# Tuning a minibinder against a nuclear transport factor 2 family protein

The target is a nuclear transport factor 2 family protein from Alteromonadales: MALSLSKRLPIYSFTLLFATALSFPSLANENNKPNSVWDVIEAFKHSIQEKDEALFLSLFLTQNVSWVGVISDKTLSDLEKKDKKFAEQPKVMNSTPQEFIKGIVNSNQENKETFKNVKITSDKEVASVSFDYEFFKDGKLTNHGQEHWQLINTRSGWKINAVNFSFTLAL

The starting design is a 75-residue minibinder: DDSDEDLDKMIKTAKKIAKKAKKLLKKVKKGDKKGKKKVKKAVKDEFFEEVKDLSLSSQLALFIALVFLGGSLFN

Backbone model:
């Protein structure tokens, strides 16, 4: 996949997502650019499930976007029972979209993320999204939490500029 | 139960690789930033390769790597 999704592939879920997102037919549909915030949400889910690294990374404004995970107090408590070293570390995990999707692509297991209670606040130029998520490996719930995105509407479509998420282990 | 065993295995793997990383970094010449970066990348890649098939998320693996292998892996 490249940034020009529809020209490169006969079948991308991304193209179907445009049709199902109740999108306003995009005047800026320039070779599979995300035309609505819902298109980004659906492409995010599908790129994880399909292990499509190029599609996933195309959803972000730059390679340097904020990607910040916050480990829940419950999870820290559970981890500290396993090893005291966890008590010495911050509960905040700074990473990148690249590190996240690399872990998905390199896994032999199925990966699926589901979203609930999606809320979008936007005007024509900027947006925020929040949702409750569950993450599954081979159908088994591994972790859950809440994600918050900040998005920017660029000439190439909507792009994610920041991600904060909470992380709770499903033990 | 299986998740708890996988968590134990992931932590043990991180500790093993952290000891290996410490030894490798001692062999890198002082001031050799390129050599240190290569070792850190190789150690990180080895950790994720060893835990990729466990039933735990890559985000947890990332956090455990930060705790035991150090935050500089992700700069």
């Amino acid at each position: 996949m490249a940034l020009s999704l529809s020209k490169r592939l006969p079948i991308y879920s991304f193209t179907l997502l445009f049709a199902t997102a109740l999108s306003f037919p995009s005047l800026a549909n320039e070779n599979n650019k995300p035309n609505s915030v819902w298109d980004v949400i659906e492409a995010f889910k599908h790129s994880i499930q399909e292990k499509d690294e190029a599609l996933f990374l195309s959803l972000f404004l730059t390679q340097n976007v904020s990607w910040v995970g916050v480990i829940s107090d419950k999870t820290l408590s559970d981890l500290e029972k396993k090893d005291k070293k966890f008590a010495e570390q911050p509960k905040v995990m700074n990473s990148t979209p690249q590190e996240f999707i690399k872990g998905i692509v390199n896994s032999n297991q199925e990966n699926k993320e589901t979203f609930k209670n999606v809320k979008i606040t936007s005007d024509k130029e900027v947006a925020s999204v929040s949702f409750d998520y569950e993450f599954f490996k081979d159908g088994k719930l591994t972790n859950h939490g809440q994600e918050h995105w900040q998005l920017i509407n660029t000439r190439s479509g909507w792009k994610i500029n920041a991600v904060n998420f909470s992380f709770t282990l499903a033990l | 139960d299986d998740s708890d065993e996988d968590l134990d295995k992931m932590i043990k793997t991180a500790k093993k690789i952290a000891k290996k990383a410490k030894k490798l970094l001692k062999k890198v010449k002082k001031g050799d930033k390129k050599g240190k970066k290569k070792v850190k990348k190789a150690v990180k890649d080895e950790f994720f390769e060893e835990v990729k098939d466990l039933s735990l998320s890559s985000q947890l693996a990332l956090f455990i790597a930060l705790v035991f292998l150090g935050g500089s892996l992700f700069n």

The binder's third helix lies against a hydrophobic patch that includes target Ile71, Leu79, Phe86, Met93, Phe167 and Leu169. Its first helix forms salt bridges with target Lys82 and Asp83, while the loop before the third helix reaches target Asn108 and Lys137.

All structures and effects on binding here are computed predictions, not measurements. Each candidate mutates the working design, meaning the best binder so far.

## 1. Leu60 to Ser and Phe63 to Tyr

Problem: Would these mutations hurt the binder's grip?

Solution: Yes, predicted binding is far weaker. Ser60 only grazes target Phe167 and Leu169, where leucine packed. Tyr63 reaches target Phe167 but loses Leu76, Leu79 and Phe86. Both mutations add polarity to a greasy patch, a plausible cause. The starting design stays.

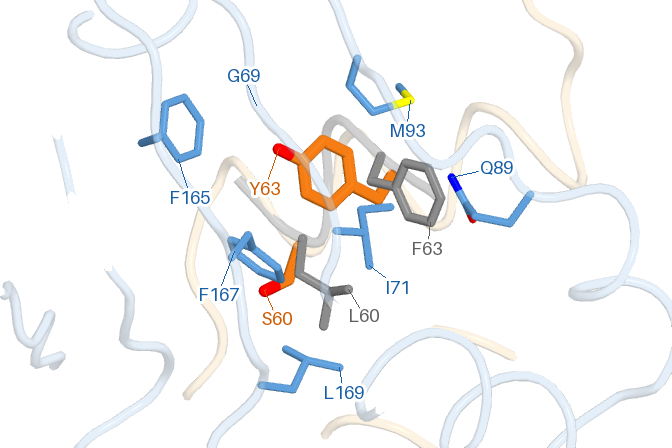
Leu60 to Ser and Phe63 to Tyr, with old side chains gray, new ones orange, and target residues including Met93, Phe167 and Leu169 blue. These views use one predicted model apiece and draw its polar contacts as dashes; the text follows the consensus of the predictions, so the two can differ.

## 2. Asp53 to Asn and Leu62 to Arg

Problem: Would this pair be a gain or a loss for binding?

Solution: A predicted gain. Leu62 hardly met the target, whereas Arg62 forms a salt bridge with target Glu99 and a hydrogen bond to the Asn94 backbone. Asp53 hydrogen-bonded to target Asn108; Asn53 packs against it, bonds to its backbone and adds a backbone bond with target Gln109. The added polar contacts probably help, and this becomes the working design.

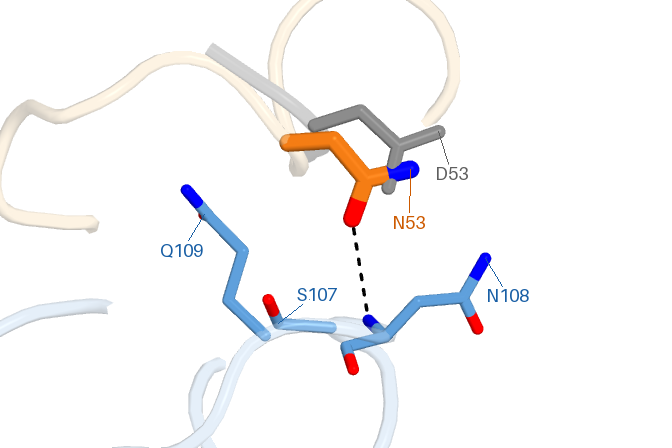
Asp53 to Asn beside target Ser107, Asn108 and Gln109.

## 3. Asn53 to Asp, Leu54 to Phe, Leu56 to Pro and Phe63 to Ile

Problem: True or false: these mutations change binding very little.

Solution: False; modelled binding deteriorates sharply. Binder positions 54 and 56 both lose backbone hydrogen bonds to target Lys137, with Pro56 engaging target Thr142 instead. Ile63 trades target Leu79 for Phe167. The rearranged loop may be responsible, though no mutation is isolated.

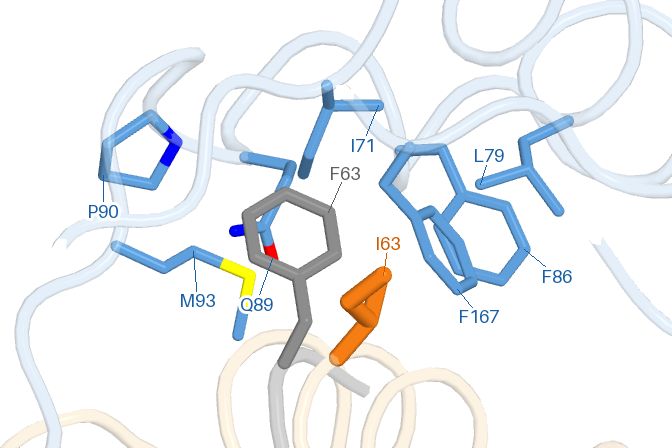
Phe63 to Ile among target Ile71, Leu79, Phe86 and Met93.

## 4. Leu60 to Phe and Phe68 to Met

Problem: Is binding impaired by this pair?

Solution: Yes, it is predicted to suffer. Phe60 keeps target Phe167 and Leu169 and adds Leu79, while Met68 retains target Asp83, Lys85 and Phe86. Elsewhere, binder Asn53 and Ser57 lose packing. The bulkier ring at 60 may nudge the loop, but the contacts offer no firm explanation.

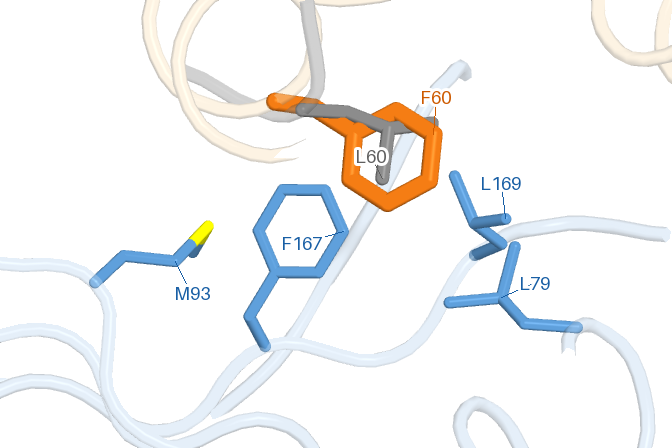
Leu60 to Phe near target Leu79, Phe167 and Leu169.

## 5. Ser3 to Val and Phe63 to Glu

Problem: Would this variant loosen the binder's hold?

Solution: No, binding is expected to hold steady. Glu63 gives up most of the ring's packing, keeping target Met93 and hydrogen-bonding to Gln89. Val3 exchanges a hydrogen bond with target Lys140 for packing against Thr142 and Leu171. Gains may offset losses, and neither mutation is kept.

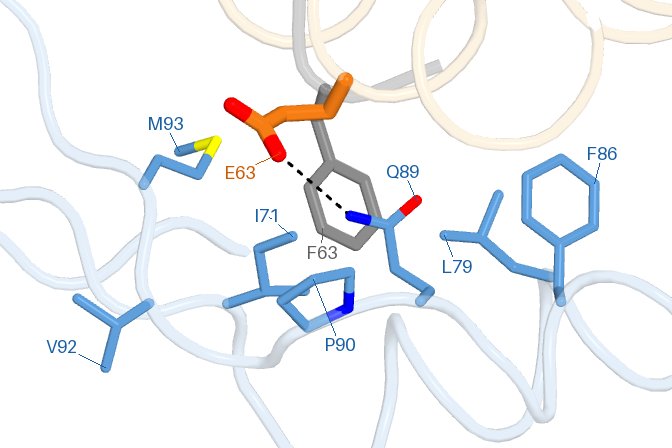
Phe63 to Glu near target Phe86, Gln89 and Met93.

## 6. Asp4 to Tyr, Asp8 to Ala, Leu56 to Lys and Ser57 to His

Problem: Would these mutations add up to a gain or a loss?

Solution: A large predicted loss. The binder cannot be placed reliably, so its new contacts are unknown. Both aspartates paired with target Lys82, and Lys56 puts positive charge where the loop met target Lys137. Poorer charge matching is one possible cause.

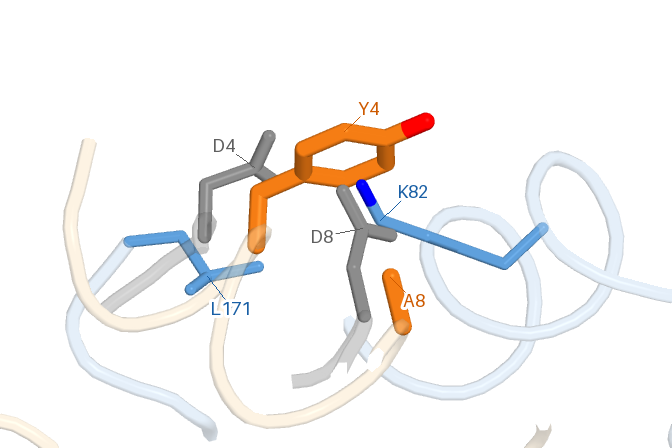
Asp4 to Tyr and Asp8 to Ala, laid onto the earlier design's pose, near target Lys82 and Leu171.

## 7. Asn53 to Asp and Leu56 to Ile

Problem: True or false: this pair leaves binding close to that of the working design.

Solution: True, according to the prediction. Asp53 maintains the contacts with target Asn108 and Gln109, and Ile56 preserves the backbone bond to target Lys137. This suggests that Arg62 mattered more than Asn53 in candidate 2, which remains the working design.

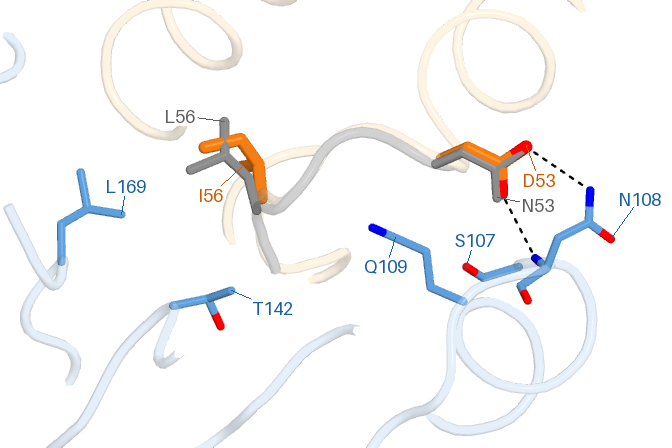
Asn53 to Asp and Leu56 to Ile with target Asn108, Gln109 and Thr142.

## 8. Asp1 to Ser, Lys44 to Glu, Asn53 to Asp and Phe74 to Tyr

Problem: Do these mutations impair binding?

Solution: Yes, computed binding weakens. Binder positions 1, 44 and 74 have no lasting target contact before or after, and Asp53 still hydrogen-bonds with target Asn108 and Gln109, though it no longer packs against Asn108. The contacts leave this loss largely unexplained.

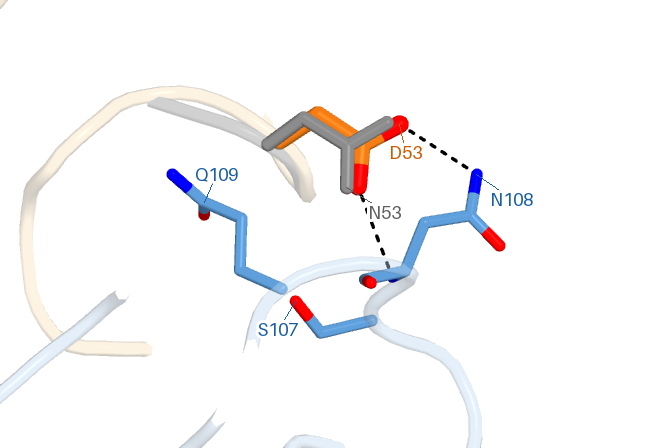
Asn53 to Asp beside target Ser107, Asn108 and Gln109.

## 9. Asp8 to Glu and Ser58 to Arg

Problem: Would this pair hurt the binder's grip?

Solution: Yes, it is predicted to weaken binding. Glu8 preserves the salt bridge to target Lys82. Ser58 made little contact, while Arg58 forms a salt bridge with target Glu99 but also approaches the positive Lys102. That repulsion, or competition with binder Arg62, may outweigh the new bridge.

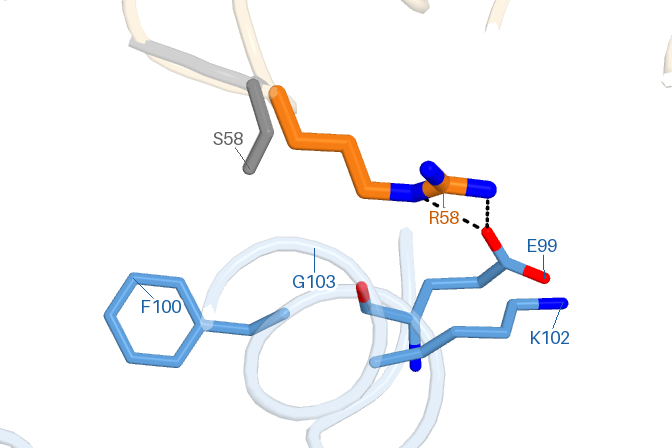
Ser58 to Arg near target Glu99, Lys102 and Gly103.

## 10. Ser57 to Pro and Phe68 to Met

Problem: Is this combination a gain or a loss for binding?

Solution: A modelled loss. Pro57 keeps serine's contact with target Phe167 and adds Asn143 and Leu169, and Met68 touches the same target residues as phenylalanine. Nothing there explains the decline, but Met68 also appears in candidate 4, hinting that a flexible chain fits less well than a flat ring.

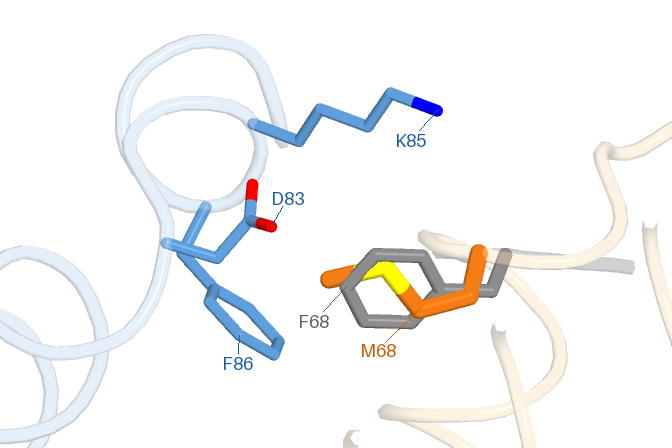
Phe68 to Met against target Asp83, Lys85 and Phe86.

## 11. Asp4 to Ile and Val67 to Met

Problem: True or false: these mutations make little difference to binding.

Solution: False; predicted binding deteriorates. Ile4 cannot form aspartate's salt bridge with target Lys82, and binder Ile11 also loses its packing there. Met67 keeps valine's partners and adds target Glu88 and Pro90. The lost bridge may be costly, or methionine may fit poorly.

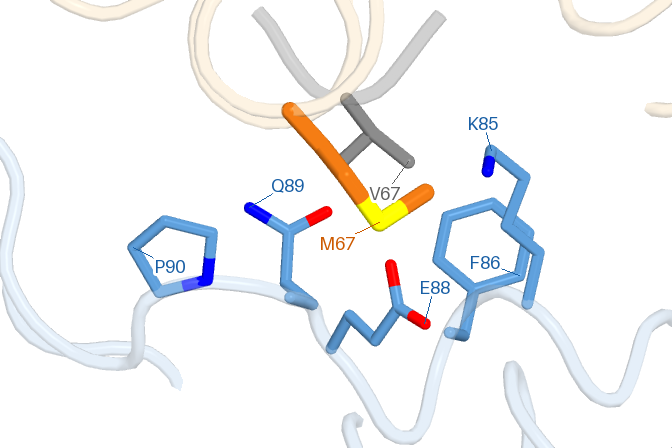
Val67 to Met near target Phe86, Glu88 and Pro90.

## 12. Leu7 to Tyr and Ser55 to Trp

Problem: Is binding impaired by these two mutations?

Solution: Yes, severely in the prediction. Leu7 nestled against target Leu79 and Lys82, while Ser55 only brushed target Gln109, Lys137 and Thr142. Either aromatic replacement could be too bulky, but the variant's placement is too uncertain to tell.

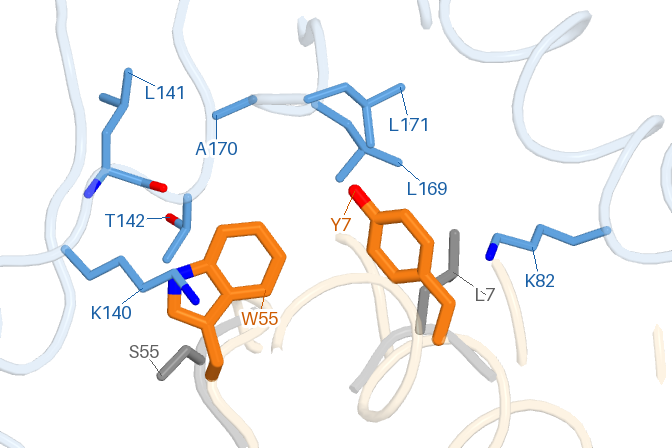
Leu7 to Tyr and Ser55 to Trp with target Lys82, Thr142 and Leu171.

## 13. Asp1 to Ser, Asp4 to Glu, Ser55 to Leu and Ser57 to Pro

Problem: Would this variant loosen the binder's hold?

Solution: No, it is predicted to improve it. Leu55 packs against target Gln109, Lys137 and Asp138, where serine made scant contact. Pro57 extends beyond target Phe167 to Thr142, Asn143 and Leu169, and may stiffen the loop. Glu4 retains the bridge to target Lys82, and Ser1 makes no stable contact. All four mutations enter the working design.

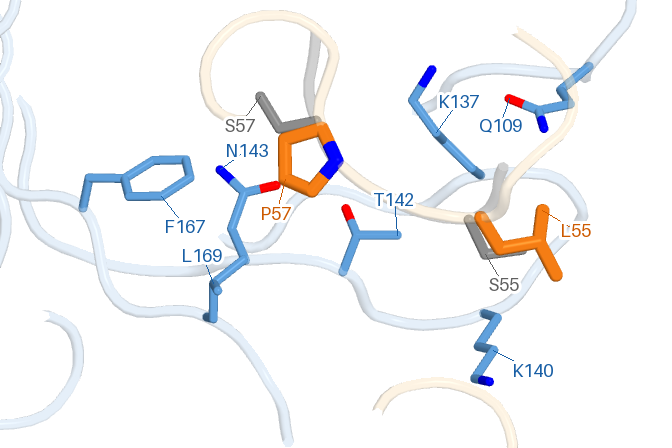
Ser55 to Leu and Ser57 to Pro with target Gln109, Lys137, Asn143 and Phe167.

## 14. Leu55 to Ser and Pro57 to Ser

Problem: Would restoring both serines be a gain or a loss?

Solution: A large computed loss. Both serines merely skim the surface that leucine and proline covered, and binder Leu60 loses target Leu79. Because Ser1 and Glu4 remain, this isolates the value of the loop pair, though not of each member. Leu55 and Pro57 stay.

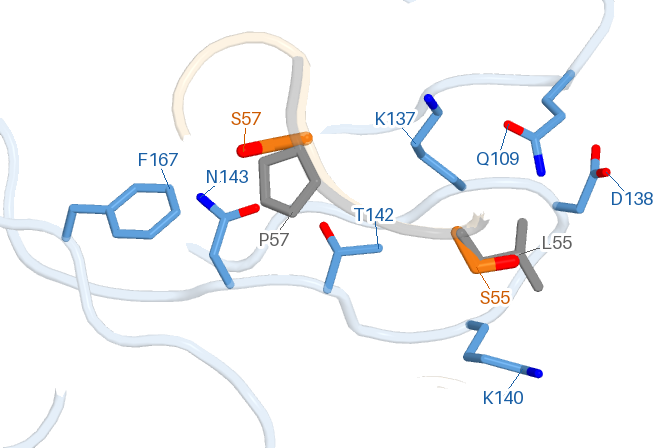
Leu55 to Ser and Pro57 to Ser near target Gln109, Lys137, Thr142 and Phe167.

## 15. Leu60 to Phe and Phe68 to Met

Problem: True or false: in the current working design, this pair changes binding very little.

Solution: False; predicted binding falls steeply. Phe60 adds target Phe167 to Leu79 and Leu169, and Met68 keeps its neighbors, but binder Leu54 and Leu55 lose their contacts with target Gln109. As in candidate 4, mutations in the helix may unsettle the loop. Neither is kept.

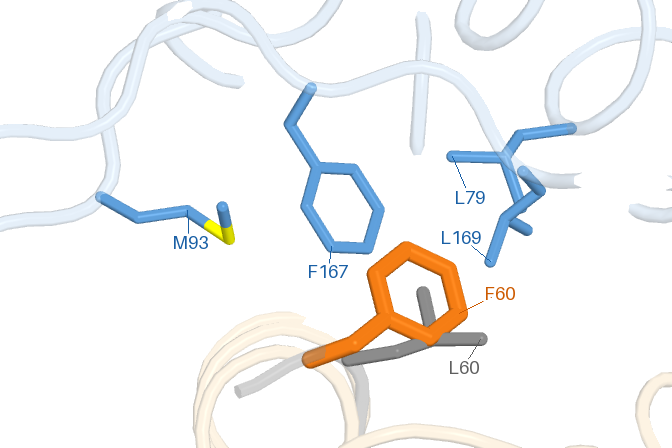
Leu60 to Phe among target Leu79, Met93, Phe167 and Leu169.

## What this target wants from a binder

The best design is candidate 13, with a confidently modelled interface and far better predicted binding than the start. It carries Asp1 to Ser, Asp4 to Glu, Asp53 to Asn, Ser55 to Leu, Ser57 to Pro and Leu62 to Arg.

Its sequence is: SDSEEDLDKMIKTAKKIAKKAKKLLKKVKKGDKKGKKKVKKAVKDEFFEEVKNLLLPSQLARFIALVFLGGSLFN

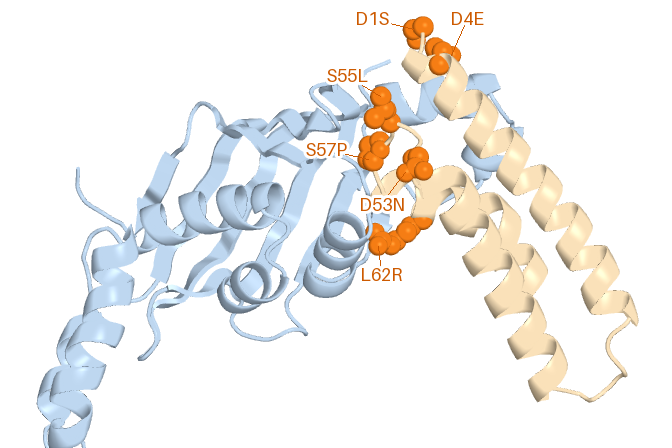
The final complex, with the target pale blue, the binder pale orange and side chains that differ from the start as orange spheres.

The predictions favor a binder loop with nonpolar side chains, Leu55 and Pro57 together, resting on the target from Gln109 and Lys137 across to Phe167. They also favor matched charges: acids at binder positions 4 and 8 for target Lys82, and arginine at 62 for target Glu99.

On the binder's third helix, Leu60, Phe63, Ile64, Val67 and Phe68 cover the hydrophobic patch. Position 63 has some latitude, since glutamate is tolerated alongside Val3, and position 53 appears to accept asparagine or aspartate.

The changes to avoid, each tested only in combination, are serine or phenylalanine at binder position 60, methionine at 68, arginine at 58, large aromatics at 7 and 55, and removal of the acids facing target Lys82. Touching more of the target does not by itself improve predicted binding.